# Reading the interface of a binder for a DUF2218 domain-containing protein

The target is a DUF2218 domain-containing protein from Corynebacterium.

Target sequence: MLYSHALVLTQRPARYGKQMAAHFAHKLETSWDGEMGTLLFVGRGKDCDDPRFAYEGTAVVTMTCVEQGLDIVIDAPEELLSRFEGVVVRHLVRFGASEDLAVTFEQKQRAE

Starting binder sequence: MSVEEIREALRRLSREDLRRLADYLRRINARGGAEELRAYLRAMFDEWGEDRLTSFVSYLFDEEERERNPRRRREIEALIRATERFIRRPI

A model of the two together, with the target as the first chain:
């Protein structure tokens, strides 16, 4: 089963995890405990009036502070992985513009 | 600070002006001035657009990280939440 992974190199991983959770808190179920958190994206169907939710399925973005920075995993149906990679990249690059934050996702296979 | 004074300061973005603005808005929000705060956020959105208002939020996160006083830190966090709520629904 495919998933998306990025390691965002930064000395301030908690700052960006907190900012991501805060940004989405009004529209999504979110969590952040200071070291780890999640964003839960629930699609409302392809015919939804709001294009931000016009898809089928659920994506979970998990953010974890690690020694090198912020570890990010996206669990979603394979066809949605690129969409949510884009959501995460666009927001983190904008939030971390002052330190030229770079976010690069790689799609990986989970062991069976 | 009046709405017109805020609009003038936003045209001349300086770090000192941002610090003063953040302190002013923090105090308004901390004393329960939700409608007054919304009027200032509206002025900021009209002059700056969403992009620069989002940059202001990033500035607030930097200030929160630097703040040693626990009460003031919580007030900055509350201002961040109020500003993000406005960005989502800027009517």
């Amino acid at each position: 089963m495919l998933y998306s992974h990025a390691l965002v190199l930064t000395q301030r991983p908690a700052r960006y995890g907190k900012q991501m959770a805060a940004h989405f808190a009004h529209k999504l179920e979110t969590s952040w405990d200071g070291e780890m958190g999640t964003l839960l994206f629930v699609g409302r169907g392809k015919d939804c009036d709001d294009p931000r939710f016009a898809y089928e399925g659920t994506a979970v973005v998990t953010m974890t502070c690690v020694e090198q920075g912020l570890d990010i995993v996206i669990d979603a149906p394979e066809e949605l992985l690129s969409r949510f990679e884009g959501v995460v990249v666009r927001h983190l690059v904008r939030f971390g513009a002052s330190e030229d934050l770079a976010v690069t996702f790689e799609q990986k296979q989970r062991a069976e | 600070m009046s709405v017109e004074e805020i609009r003038e300061a936003l045209r001349r973005l300086s770090r000192e002006d941002l610090r003063r603005l953040a302190d002013y808005l923090r105090r308004i929000n901390a004393r329960g001035g939700a409608e007054e705060l919304r009027a200032y956020l509206r002025a900021m959105f009209d002059e700056w657009g969403e992009d620069r208002l989002t940059s202001f939020v990033s500035y607030l996160f930097d200030e929160e990280e630097r703040e040693r006083n626990p009460r003031r830190r919580r007030e900055i966090e509350a201002l961040i939440r109020a500003t993000e709520r406005f960005i989502r629904r800027p009517i």

Every structure, contact and outcome below is computed: a structure prediction model's interface score, not a laboratory measurement, decides how each variant is judged.

## Helix 4 and helix 5

The first parent sequence is the starting design. On its helix 4, Asp51 forms a salt bridge with the target's Arg94. On helix 5, Glu84 hydrogen-bonds to the target's His23 and packs against it. What should happen when one variant carries both Asp51Trp and Glu84Thr?

Result: The variant is expected to be a weaker binder, so the parent sequence stays. The model gives no reliable placement for either new side chain. Both changes remove a negative charge that faces a basic or polar partner, which may be the cause, but the two effects cannot be separated.

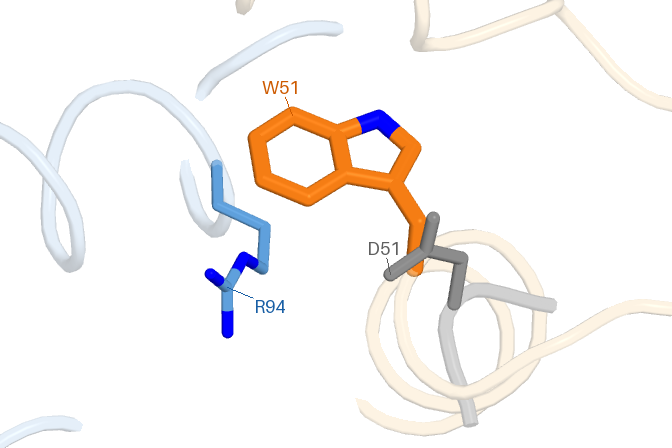
Close-up of Asp51Trp near the target's Arg94, with the old side chain in gray, the new one in orange and the target in blue. Dashes in these pictures mark polar contacts in a single prediction; the text counts only contacts that most of the models share.

## The acidic stretch of helix 4

Further along helix 4, the binder's Asp62 forms salt bridges with the target's Arg12 and Arg15, and Glu65 forms another with Arg12. Can this stretch accept Asp62Ser together with Glu65Asp, which removes one charge and shortens the other side chain?

Result: This is a poorer predicted binder, and the parent sequence is kept. Neither new residue has a dependable modelled position. Losing the charge at 62 probably hurts next to two arginines, though this pair alone cannot show what Glu65Asp contributes.

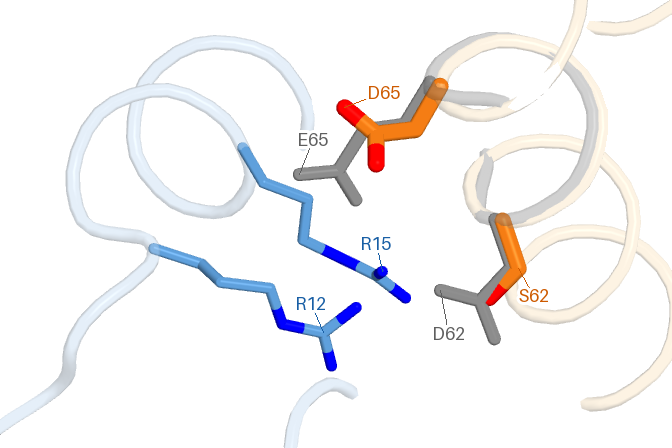
Close-up of Asp62Ser and Glu65Asp, laid onto the parent sequence's pose, with the target's Arg12 and Arg15.

Now take Asp62Ser alone, leaving Glu65 in place. Is the small, neutral serine enough where Asp62 bridges the target's Arg12 and Arg15?

Result: The single change is expected to reduce affinity, and the parent sequence remains. Ser62 has no trustworthy pose, so no replacement contacts can be named. Serine is polar but uncharged, so it cannot form a salt bridge with either arginine, a likely reason for the loss.

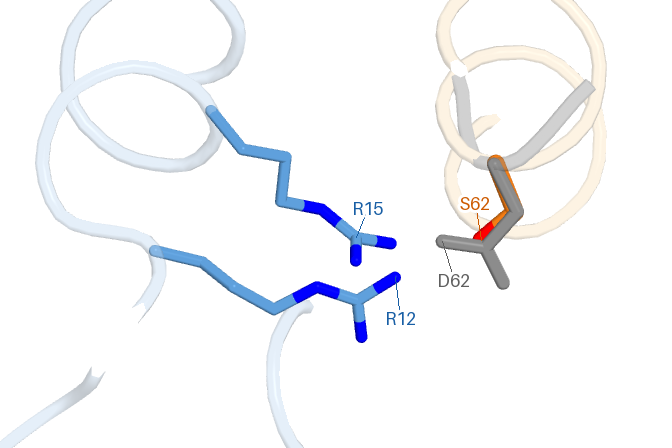
Close-up of Asp62Ser beside the target's Arg12 and Arg15.

What if the charge at this position is reversed? Asp62Arg puts a long, positive side chain where the parent sequence has an acid paired with the target's Arg12 and Arg15.

Result: The variant is predicted to bind less well and is not carried forward. Arg62 cannot be placed with confidence. Like charges repel, so an arginine facing two arginines is a plausible source of the penalty.

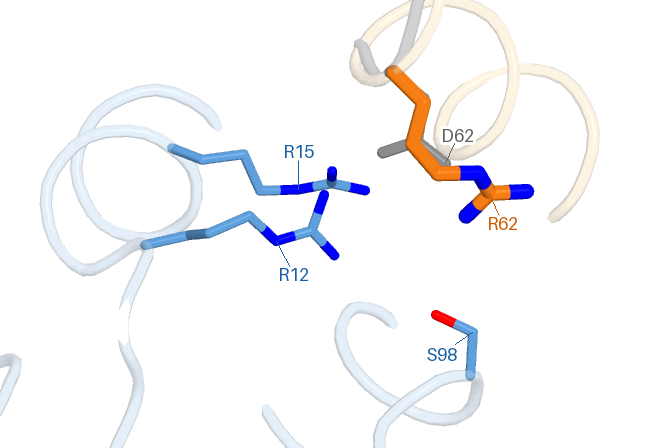
Close-up of Asp62Arg, laid onto the parent sequence's pose, with the target's Arg12, Arg15 and Ser98.

## Helix 4 and the C-terminal residue

The next variant combines two distant changes. Phe61His is on helix 4, where Phe61 packs against the target's Lys18 and Gln19. Ile91Trp is at the last residue of the chain, where Ile91 has no lasting contact with the target. Does the pair help?

Result: It is expected to be a far stronger binder and becomes the new parent sequence. The pose shifts. His61 now packs against the target's Arg15, Lys18 and Gln19, while Trp91 packs against Phe24, Lys27, Leu28, Phe41, Arg52, Phe53 and Val87. The binder's Arg88 gives up its packing on His26 and Lys27. Trp91's large aromatic surface probably matters, but the changes came together, so the gain cannot be divided between them.

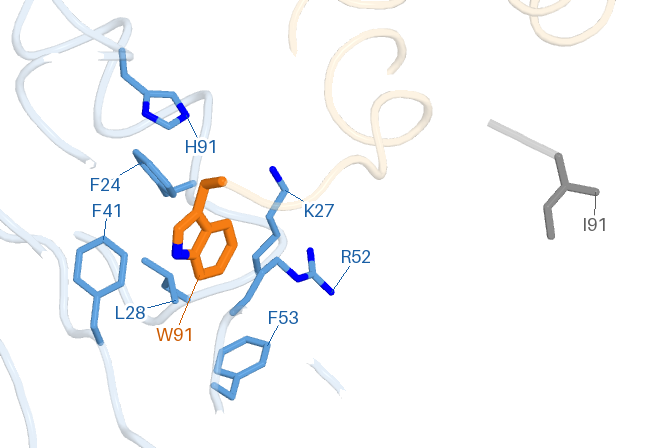
Close-up of Ile91Trp, with the old binder laid onto the new pose, near the target's Phe24, Lys27, Leu28, Phe41, Arg52, Phe53 and His91.

## Acids on helix 4 and helix 5

Return to Asp62, still bridging the target's Arg12 and Arg15. Asp62Glu keeps the negative charge but makes the side chain longer. Is charge all that this position needs?

Result: Apparently not, since the variant is expected to be a much weaker binder and the parent sequence stands. The model offers no firm position for Glu62. With the charge unchanged, the extra length is the likely problem.

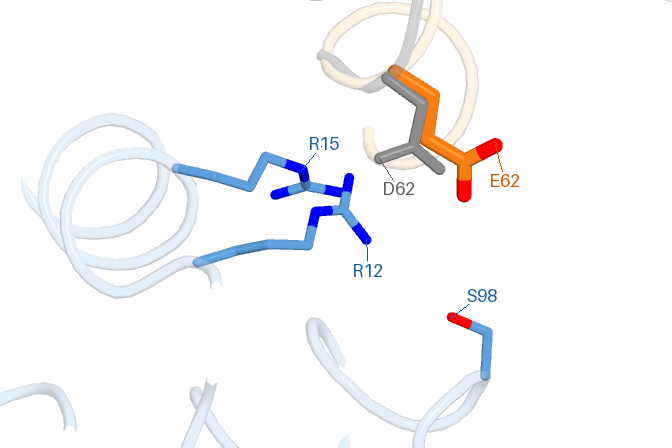
Close-up of Asp62Glu, laid onto the parent sequence's pose, with the target's Arg12, Arg15 and Ser98.

Consider Glu65Phe on helix 4 with Glu84Met on helix 5. In the parent sequence, Glu65 bridges the target's Arg12 and packs against Arg15, while Glu84 hydrogen-bonds to His23 and packs against it. Can nonpolar bulk replace two acids?

Result: The prediction is a large drop in affinity, so neither change is kept. Phe65 still packs against Arg12 and Arg15, and Met84 against His23, but the salt bridge and the hydrogen bond are gone. Elsewhere, the binder's His61 loses its packing on Lys18, and Arg85 its packing on His26. Packing without the polar partnerships seems insufficient, though the shares of the two changes are unknown.

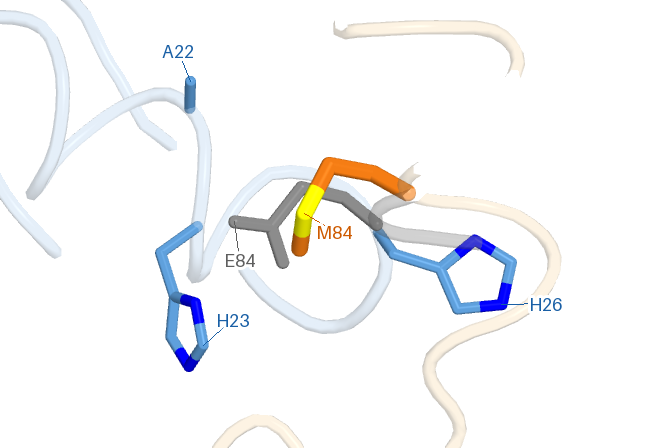
Close-up of Glu84Met near the target's Ala22, His23 and His26.

## The C-terminal loop

In the loop that ends the chain, the binder's Arg89 only grazes the target's Arg52. Arg89Asp swaps a long basic side chain for a short acidic one. Which suits this spot better?

Result: Aspartate does. The variant is a better predicted binder and becomes the new parent sequence. Asp89 hydrogen-bonds to the target's His23 and His91 and packs against both, and its backbone hydrogen-bonds to Arg52. Trp91 also gains a hydrogen bond to the backbone of Arg52. A negative side chain probably fits better than a positive one among these histidines and arginines.

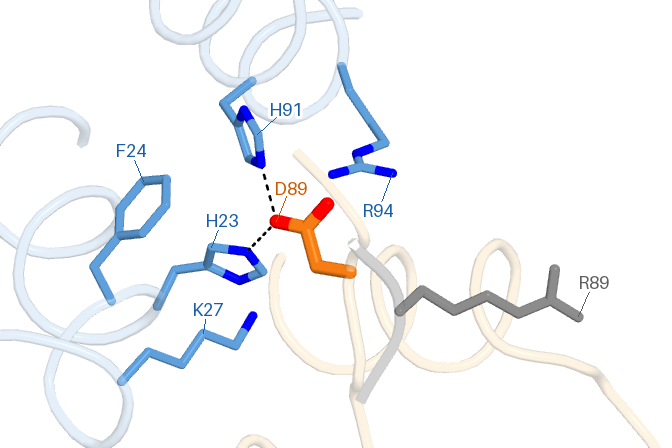
Close-up of Arg89Asp near the target's His23, Phe24, Lys27, His91 and Arg94.

Two residues on, Trp91 packs against the target's Phe24, Lys27, Leu28, Phe41, Arg52, Phe53 and Val87. It also hydrogen-bonds to the backbone of Arg52, and its own backbone hydrogen-bonds to Arg90. Could Trp91Gln, polar and smaller, do the same work?

Result: The change is expected to reduce affinity greatly, and Trp91 stays. Gln91 has no settled pose in the model. Glutamine lacks the broad aromatic surface that tryptophan offers to this largely nonpolar group, which likely explains the fall.

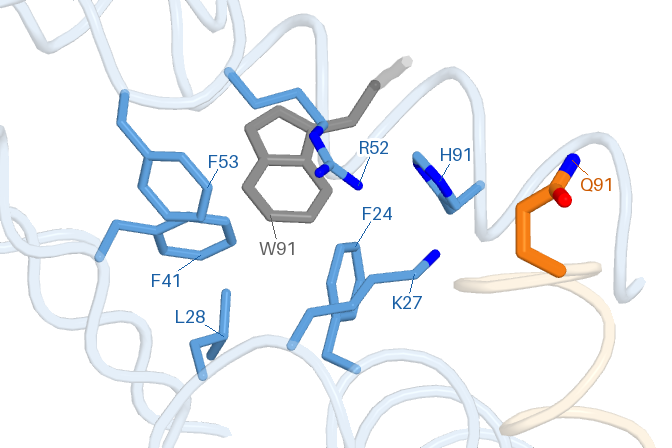
Close-up of Trp91Gln, laid onto the parent sequence's pose, with the target's Phe24, Lys27, Leu28, Phe41, Arg52, Phe53 and His91.

## Along helix 4

On helix 4, Ser58 hydrogen-bonds to the target's Gln19, and its backbone hydrogen-bonds to Arg15. His61 packs against Arg15, Lys18 and Gln19. What does a variant with Ser58Asn and His61Asp do?

Result: It is a much poorer predicted binder, and the parent sequence is retained. Neither new side chain is placed reliably. A negative Asp61 might look attractive near Arg15 and Lys18, yet it does not rescue the pair. Which change does the damage is not resolved.

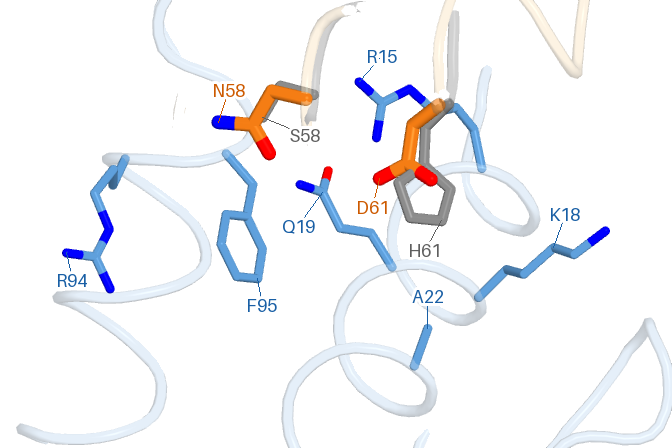
Close-up of Ser58Asn and His61Asp, laid onto the parent sequence's pose, with the target's Arg15, Lys18, Gln19, Ala22, Arg94 and Phe95.

Next come Ala43Met on helix 3 and Ser55Asp on helix 4. Neither original residue keeps a steady contact with the target. Does adding bulk at one and an acid at the other improve matters?

Result: Predicted affinity is essentially unchanged, so the parent sequence is kept. Met43 still finds no lasting contact. Asp55 gains a salt bridge with the target's Arg94, and the binder's Asp51 now packs against that arginine too. The contacts do not explain why these additions bring no benefit.

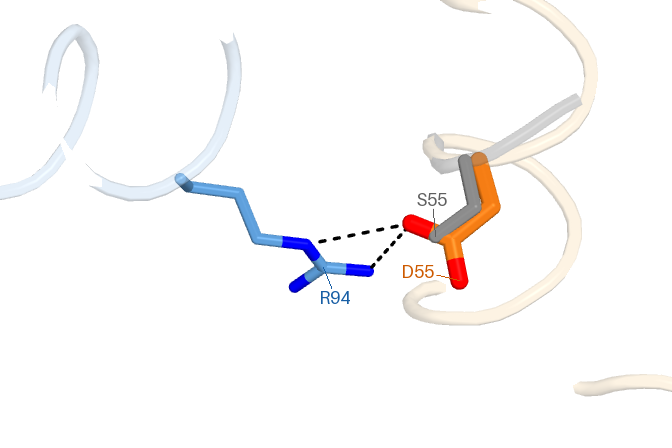
Close-up of Ser55Asp near the target's Arg94.

One position earlier, Thr54 packs against the target's Arg94 and Phe95. Does Thr54Asp, which also brings an acid close to Arg94, fare any differently?

Result: It does, and badly: the variant is expected to be a far weaker binder and is set aside. Asp54 has no confident placement. Unlike threonine, aspartate has no methyl group to rest against Phe95, and its charge may be unwelcome beside that aromatic ring.

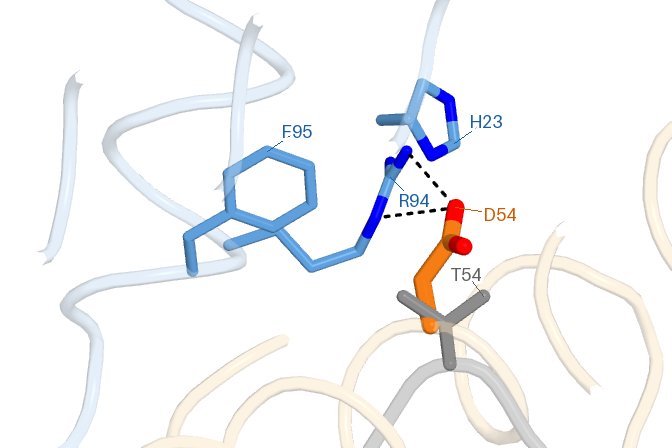
Close-up of Thr54Asp near the target's His23, Arg94 and Phe95.

## Two loop positions

Gly33 is in a loop without steady target contact. Asp89, in the C-terminal loop, hydrogen-bonds to the target's His23 and His91, packs against both, and uses its backbone to reach Arg52. What follows from Gly33Arg plus Asp89Pro?

Result: The variant is expected to be a weaker binder, and the parent sequence holds. Arg33 gains no steady contact. Pro89 packs against His23 and Phe24 but loses the hydrogen bonds of Asp89. The backbone hydrogen bonds from Arg88 to Arg52 and from Trp91 to Arg90 vanish as well. Proline's nonpolar side chain cannot replace aspartate's polar contacts, a probable factor, although Gly33Arg is not tested separately.

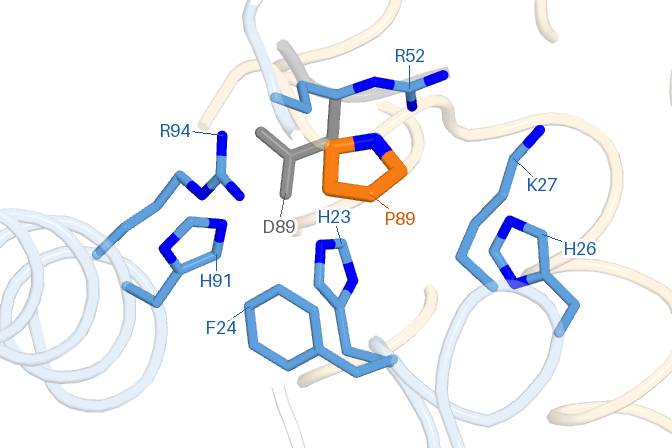
Close-up of Asp89Pro near the target's His23, Phe24, His26, Lys27, Arg52, His91 and Arg94.

## Helix 5 and helix 1

Ala82 on helix 5 makes no steady contact with the target. Does the slightly larger nonpolar side chain of Ala82Val change the prediction?

Result: Hardly at all; the variant is predicted to bind about as well as the parent sequence, which is kept. Val82 also makes no steady contact. Asp89 gains a salt bridge with the target's Arg94, but no clear benefit follows, and the contacts do not say why.

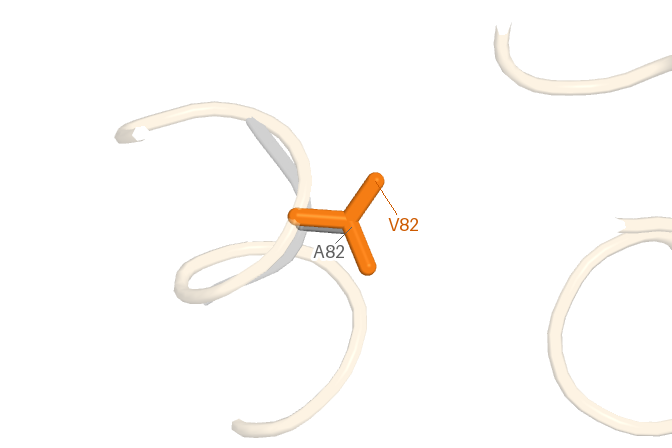
Close-up of Ala82Val, with no target residue close enough to be drawn.

Val3, on helix 1, is likewise without steady target contact. What should Val3Ile, a modest increase in nonpolar size, achieve?

Result: No real difference in affinity is expected, and the parent sequence continues. Ile3 makes no steady contact either, so a similar side chain away from the target plausibly has little to alter.

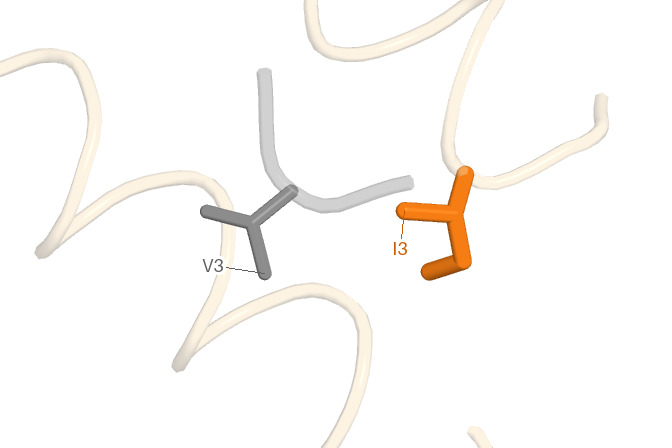
Close-up of Val3Ile, with the old binder laid onto the new pose and no target residue close enough to be drawn.

## Acidic positions on both helices

Asp62 still bridges the target's Arg12 and Arg15. What if Asp62Gly removes the side chain altogether?

Result: The variant is a far poorer predicted binder, and Asp62 remains. Gly62 has no reliable pose. Glycine has no charged group to pair with the arginines, which is probably costly.

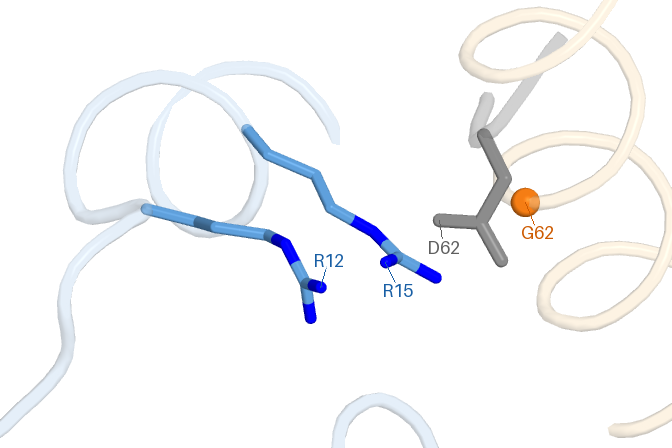
Close-up of Asp62Gly near the target's Arg12 and Arg15.

Now pair Glu65Asp with Glu84Lys. Glu65 bridges the target's Arg12 and packs against Arg15; Glu84 packs against Ala22 and His23 and hydrogen-bonds to His23. Can one acid be shortened while the other is reversed?

Result: Affinity is expected to fall sharply, so the parent sequence is unchanged. Neither replacement is positioned with confidence. Lysine reverses the charge at 84, a possible cause, but the blame cannot be split.

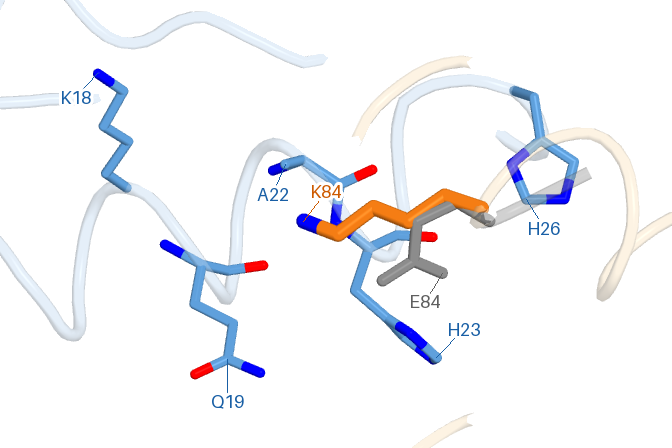
Close-up of Glu84Lys, laid onto the parent sequence's pose, with the target's Lys18, Gln19, Ala22, His23 and His26.

## Helix 4 and the C-terminal loop

Glu64 on helix 4 forms a salt bridge with the target's Lys18. Asp89 hydrogen-bonds to His23 and His91, packs against both, and reaches Arg52 through its backbone. Can Glu64Met and Asp89Asn, both neutral, stand in for them?

Result: The variant is expected to be a much weaker binder, and the parent sequence is retained. The model settles on no clear pose for Met64 or Asn89. Two negative charges disappear near basic residues, a likely handicap, but their separate costs remain unknown.

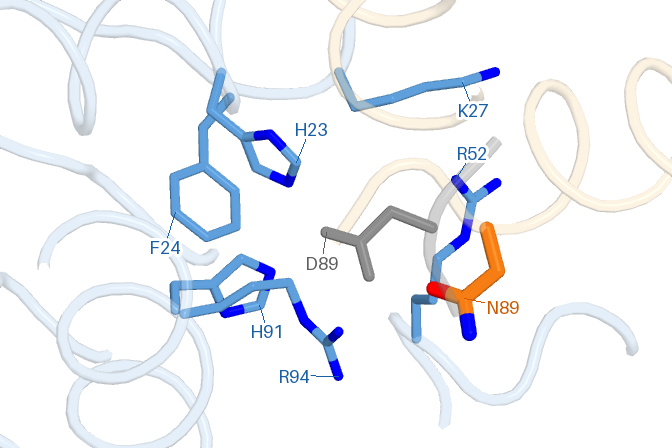
Close-up of Asp89Asn near the target's His23, Phe24, Lys27, Arg52, His91 and Arg94.

## The final design

The best design carries Phe61His, Arg89Asp and Ile91Trp, and is expected to be a far stronger binder than the starting design.

Final binder sequence: MSVEEIREALRRLSREDLRRLADYLRRINARGGAEELRAYLRAMFDEWGEDRLTSFVSYLHDEEERERNPRRRREIEALIRATERFIRDPW

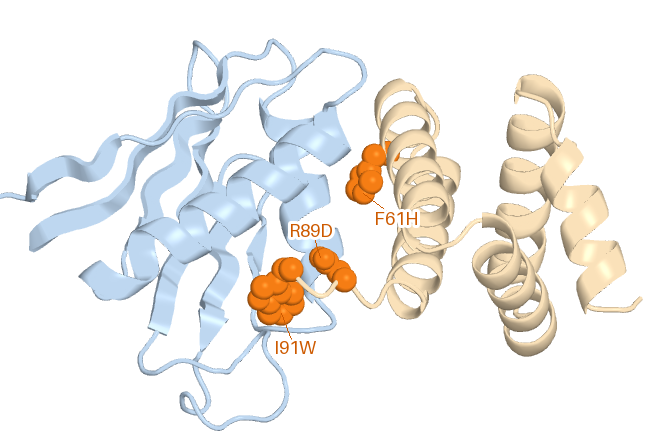
The whole final complex, with the target in pale blue, the binder in pale orange and the side chains that differ from the start as orange spheres.

## What this target wants from a binder

The predictions favor an acidic helix 4 facing the target's basic residues. Position 62 is the clearest case: aspartate is preferred to serine, arginine, glutamate and glycine, so both charge and length appear to matter. Glutamates at 64, 65 and 84 are also worth keeping, with less certainty, because each was changed only alongside another residue.

At the chain's end, the predictions favor a large aromatic side chain at 91, where tryptophan covers a mostly nonpolar patch and glutamine fails. Position 89 favors aspartate over arginine; proline and asparagine also look poor there, but only in combined variants.

Threonine at 54 suits the spot beside Arg94 and Phe95, and an acid there is best avoided, even though one at 55 is tolerated. Keeping Ser58 and His61 is the cautious choice, since their joint replacement is costly. Changes at 3 and 82, away from the target, offer little predicted gain.